# Nanobody variants against TsaB

The target is the tRNA threonylcarbamoyladenosine biosynthesis protein TsaB from Acinetobacter.

Target sequence: MKLLALESANEQCSVSLINDSQELYFQLDERAKAQTQTILPLTEQALLQTATQLADLTAIAFSRGPGSFSGVRINAAVTQALAWSQDLPVIPVSSLQALAQAAYRLTGLQQVTAVLDARMQEVYIANFCMDDHGIMQAIDEEKLLNYEQATAYCKYKPVGSGSELIKPEHIDSSNISTQISSVIKIQATAQDIAMIARMRAVQQDWVAAEHALPVYLRDDAWKKIPEQGKSN

Starting nanobody, numbered sequentially: QVQLVESGGGLVQAGGSLRLSCGASGTTDGIQYMGWYRQASGKQRELVASITKRGRPIYADSVKGRFTISRDNAKNTVYLQMNSLKPEDTAVYYCKANRFRPDYSTDYWGQGTQVTVSS

All structures and binding effects described here are computed rather than measured.

## F100H and P102E

This mutant is predicted to roughly match the starting design, which stays the reference, the best design so far. In the binder's CDR3, histidine rests against target V207 and H211 just as phenylalanine does, so either ring seems acceptable. Binder position 102 makes no lasting contact with either side chain.

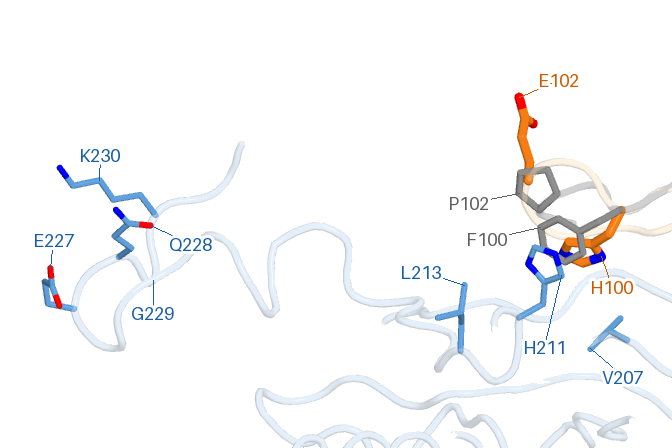
F100H and P102E, with old side chains gray, new ones orange and target residues, including V207, H211 and L213, blue. Each close-up shows one of several predicted models, with close polar atoms joined by dashes; some don't hold up in repeat predictions, and the text doesn't count them.

## R54G and F100N

R54G with F100N yields a much looser predicted binder. In the reference, R54 in CDR2 hydrogen-bonds to the backbone of target W84 and lies against W84 and D87. Glycine removes that side chain, while asparagine replaces the ring at binder position 100 with a small amide. The mutant cannot be placed reliably, and either loss could be responsible.

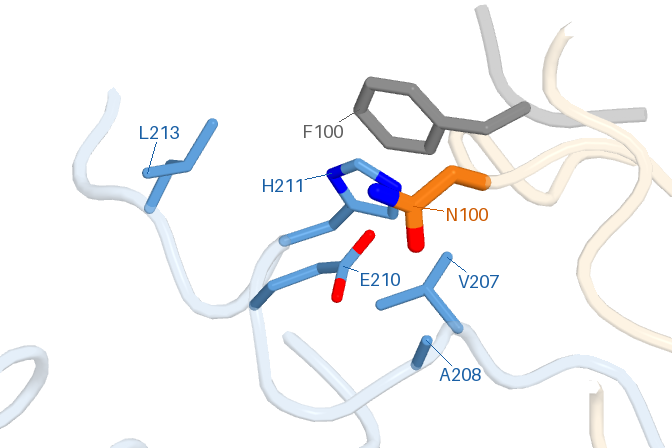
F100N overlaid on the reference pose, near target V207, A208 and H211.

## Q32Y and Y33R

For this binder, Q32Y with Y33R is expected to hinder binding severely. The original CDR1 pair covers target W206, V207 and A208 and hydrogen-bonds to the backbone there. A positive charge may suit this largely nonpolar stretch poorly, but with no dependable pose the cause remains open.

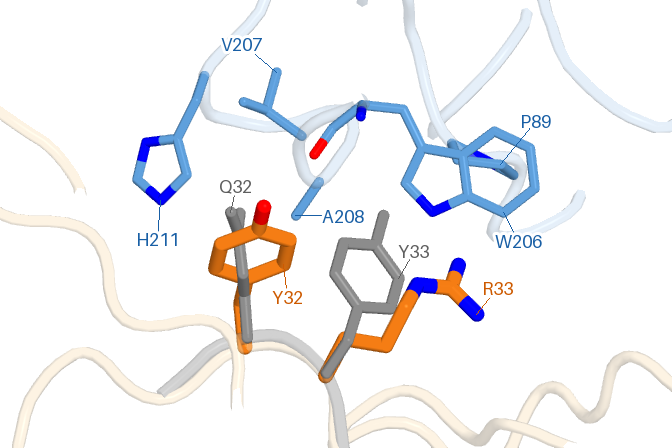
Q32Y and Y33R overlaid on the reference pose, near target P89, W206, V207 and A208.

## R56Q and F100Y

With R56Q and F100Y, predicted binding worsens sharply. Binder R56 hydrogen-bonds to the backbone of target A55, L57 and Q86, a network that the shorter, neutral glutamine probably cannot span. Tyrosine adds a hydroxyl to the ring beside target V207 and H211. No clear binding mode emerges, and the two effects cannot be separated.

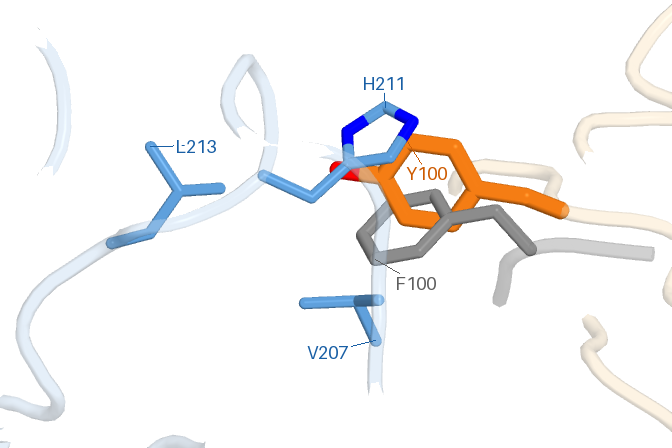
F100Y overlaid on the reference pose, near target V207, H211 and L213.

## Q32F and F100S

For modelled binding, Q32F with F100S is beneficial, and this mutant becomes the reference. Binder F32 gives up glutamine's hydrogen bond to the backbone of target A208 but extends its packing to target P89. The small hydroxyl side chain of binder S100 now bonds to that A208 backbone and to target H211.

The nanobody also repositions. Its P102 meets target H211 and L213, and its D103 forms a salt bridge with target R64, while its Y33 loses its backbone bonds to target V207 and A208 and its packing against V207. The gain may come from either substitution or from the rearrangement as a whole.

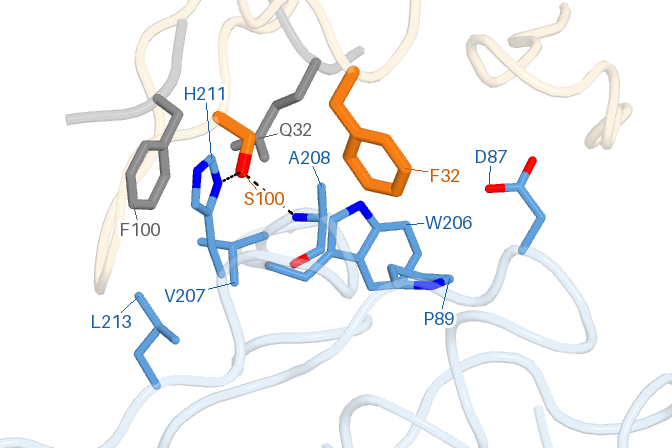
Q32F and F100S beside target P89, V207, A208 and H211.

## Y33E and D103N

Against the reference, the Y33E and D103N mutant is predicted to bind far tighter, and both substitutions carry forward. Binder E33 keeps contact with target W206 and adds a hydrogen bond to it. Binder N103 trades the salt bridge for packing against target P92, a hydrogen bond to the backbone of target L213 and a main-chain pairing with target H211.

Binder N98 also gains a bond to the backbone of target W206, though binder S100 stops packing against target A208. A neutral amide may settle against backbone more easily than a carboxylate, but its share of the gain is unknown.

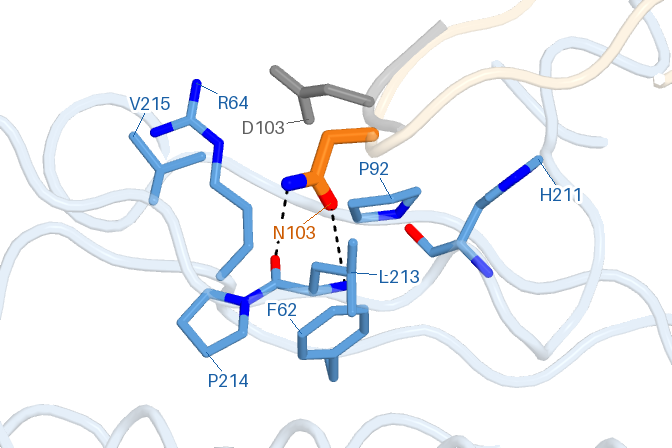
D103N among target R64, P92, H211 and L213.

## F32I and N103G

The F32I and N103G mutant falls far below the reference in predicted binding. Isoleucine lacks the broad ring that spans target P89, V207 and A208. Glycine removes the side chain lying against target P92 and may make CDR3 too flexible. Both explanations are tentative, since the mutant has no trustworthy pose.

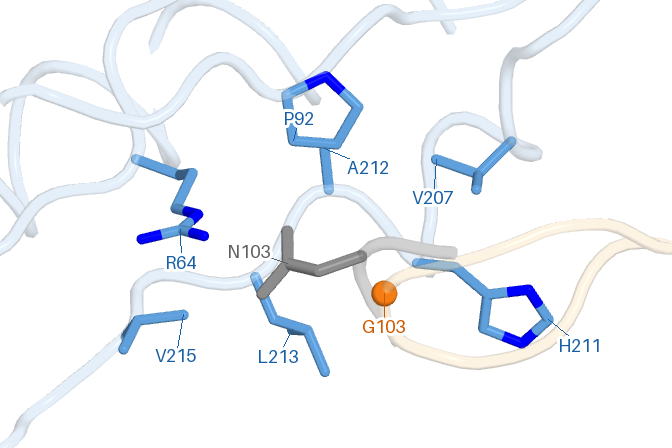
N103G with target P92, H211 and L213.

## P102M and Y104L

Applied to the reference, P102M and Y104L yield a much looser modelled binder. Methionine retains proline's contact with target L213 but loses target H211, along with the ring that presumably steadies CDR3. Binder position 104 only grazes target V207 before and after. Nearby, binder S105 switches its hydrogen bond from the backbone of target W206 to target D205.

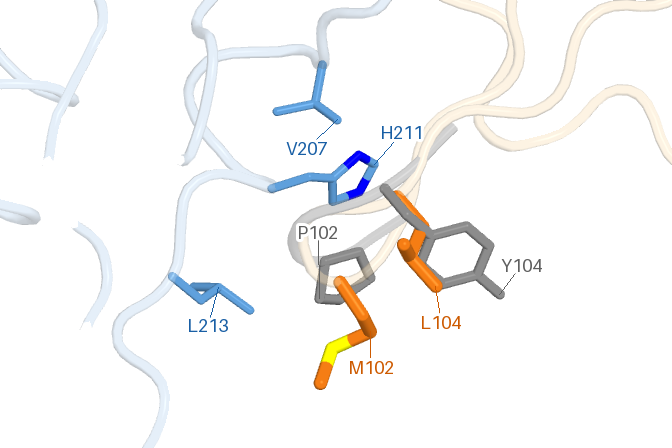
P102M and Y104L beside target V207, H211 and L213.

## R54V and S100L

R54V with S100L is predicted to hinder binding greatly. Both replace hydrogen-bonding side chains with hydrocarbon. Valine cannot reproduce arginine's bond to the backbone of target W84, nor leucine the hydroxyl's bonds to target A208 and H211. Either loss may explain why no convincing complex forms.

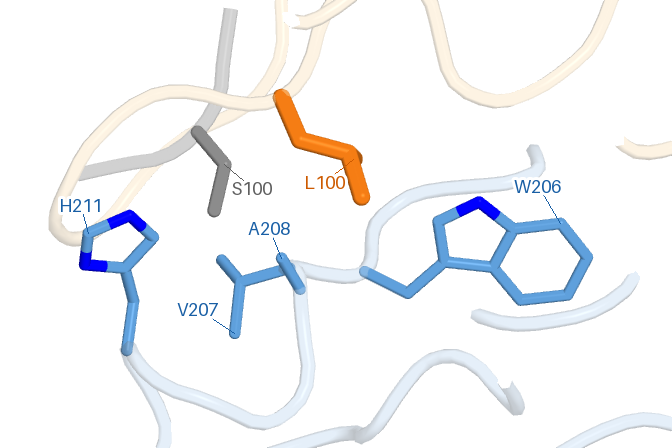
S100L with target W206, V207, A208 and H211.

## N98W and P102Y

Under N98W and P102Y, computed binding worsens markedly. Tryptophan contacts target Q204 in place of asparagine's bond to the target W206 backbone, and tyrosine scarcely reaches target H211 and L213. The binder moves, so that its F32 leaves target P89, its E33 stops packing against target W206, and its S50 loses a bond to target Q204. The larger rings may be hard to fit in the reference arrangement.

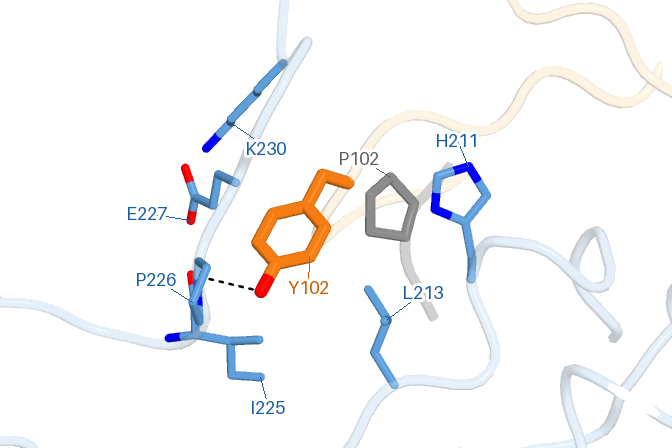
P102Y with target residues including H211 and L213.

## I58Y and P102L

For predicted binding, I58Y with P102L is very harmful. Binder I58 lies against target W206, whereas tyrosine finds no stable partner. Leucine at binder position 102, like methionine, keeps target L213 and loses target H211. Packing thins at both sites, and either could account for the drop.

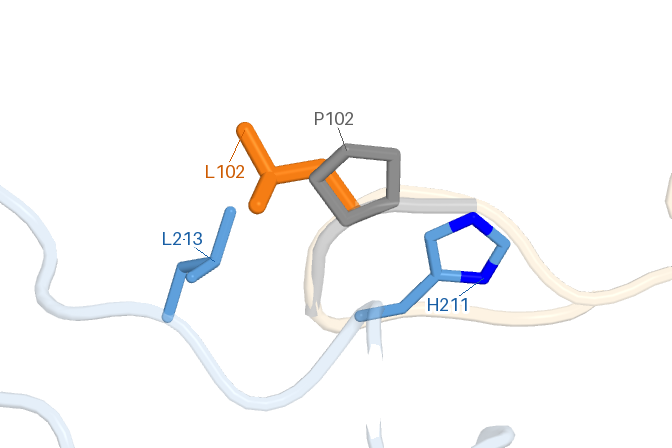
P102L beside target H211 and L213.

## G30N and R99L

The G30N and R99L mutant and the reference are expected to bind about equally, so the reference stays. Neither binder position holds a contact with the target before or after, which probably explains the tolerance. Binder S100 regains packing against target A208 without evident benefit.

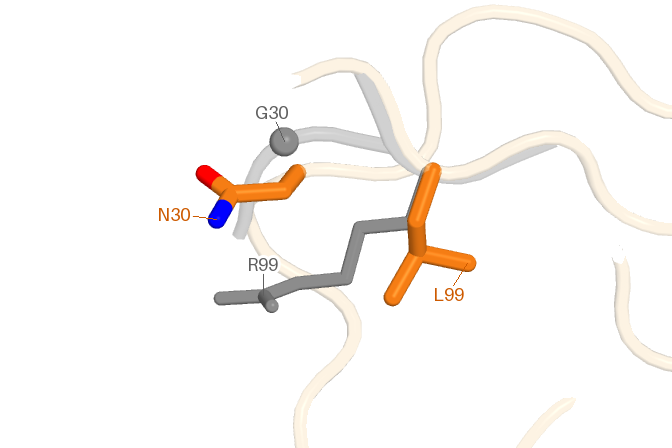
G30N and R99L, with no target residue near enough to draw.

## P102S and Y104W

The P102S and Y104W mutant underperforms the reference in predicted binding. Serine only brushes target H211 and L213, where proline sits snugly, and tryptophan makes no more of target V207 than tyrosine does. Lost proline packing is the likelier cause, although it is not tested alone.

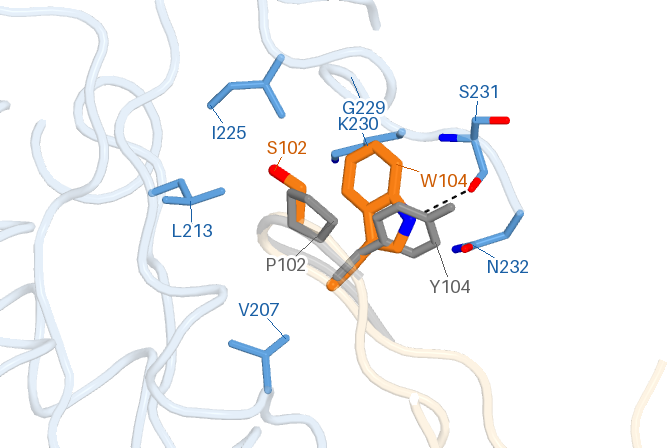
P102S and Y104W with target residues including V207 and L213.

## E33T and R99E

E33T with R99E yields a tighter predicted binder, which becomes the reference. Threonine preserves the hydrogen bond to target W206 with less packing, and binder position 99 still has no persistent contact. Elsewhere, the backbone of binder R54 gains a bond to target D87, and binder S105 gains one to target D205. These indirect changes may help, since contacts at the substituted sites do not explain the gain.

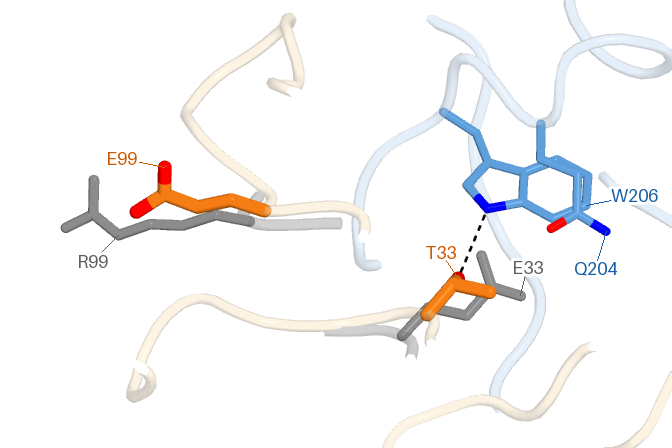
E33T and R99E with target Q204 and W206.

## T52S and S105K

For this binder, T52S with S105K hinders modelled binding. Serine keeps threonine's hydrogen bond to target D87. Lysine merely leans on target D205, losing the bonds to that residue and to the target W206 backbone, so an opposite charge seems a poor replacement for a well-placed hydroxyl. Binder R56 also loses its bond to target Q86, and new contacts from binder N98 and S100 apparently do not compensate.

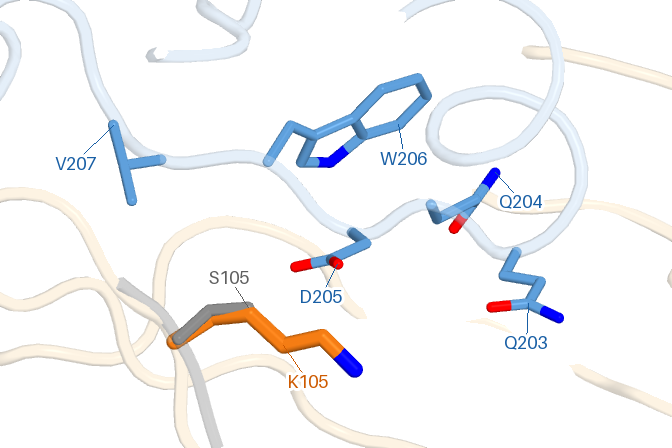
S105K beside target Q204, D205 and W206.

## T33Y and I58W

With T33Y and I58W, predicted binding worsens greatly. Tyrosine packs against target Q204 and W206, but its hydrogen bond goes to Q204 instead of W206. Tryptophan leaves target W206 for the target's own T58. Binder N98 gains a bond to target Q204, while the backbone of binder R54 releases target D87. The new contacts appear to be worth less than those they displace.

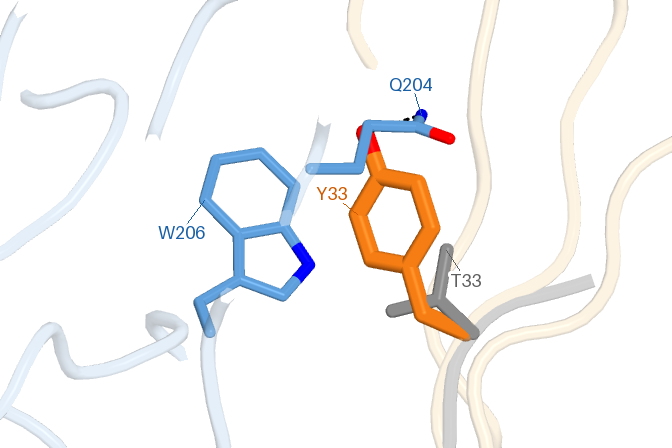
T33Y beside target Q204 and W206.

## Q32F, Y33T, R99E, F100S and D103N together

The best design overall is the E33T and R99E mutant, which carries these substitutions relative to the start. It is predicted to bind far better than the starting nanobody, with a confidently modelled interface.

Final sequence: QVQLVESGGGLVQAGGSLRLSCGASGTTDGIFTMGWYRQASGKQRELVASITKRGRPIYADSVKGRFTISRDNAKNTVYLQMNSLKPEDTAVYYCKANESRPNYSTDYWGQGTQVTVSS

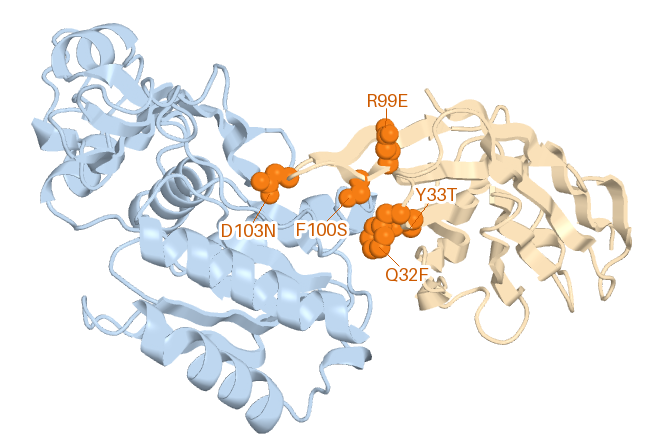
The final complex, with the target pale blue, the binder pale orange and side chains that differ from the start as orange spheres.

## What TsaB wants from a binder

The predictions favor compact polar side chains along the target loop from Q204 to L213, often bonding to its backbone. Binder T33, N98 and S105 engage target W206, binder S100 engages target A208 and H211, and binder N103 engages target H211 and L213. Nonpolar packing completes this surface, with binder F32 across target P89 and W206 to A208, binder I58 on target W206, and binder P102 on target H211 and L213.

In CDR2, the predictions favor keeping a hydroxyl at position 52 for target D87 and arginines at 54 and 56. Both arginines reach target backbone, and R54 also forms a salt bridge with target D87.

Binder positions 30 and 99 appear tolerant. Changes to avoid include shortening those arginines, replacing P102 once it packs against the target, and putting bulky residues at binder positions 33, 58, 98, 100 or 105. Every mutant pairs two substitutions, so these preferences for single positions remain inferences.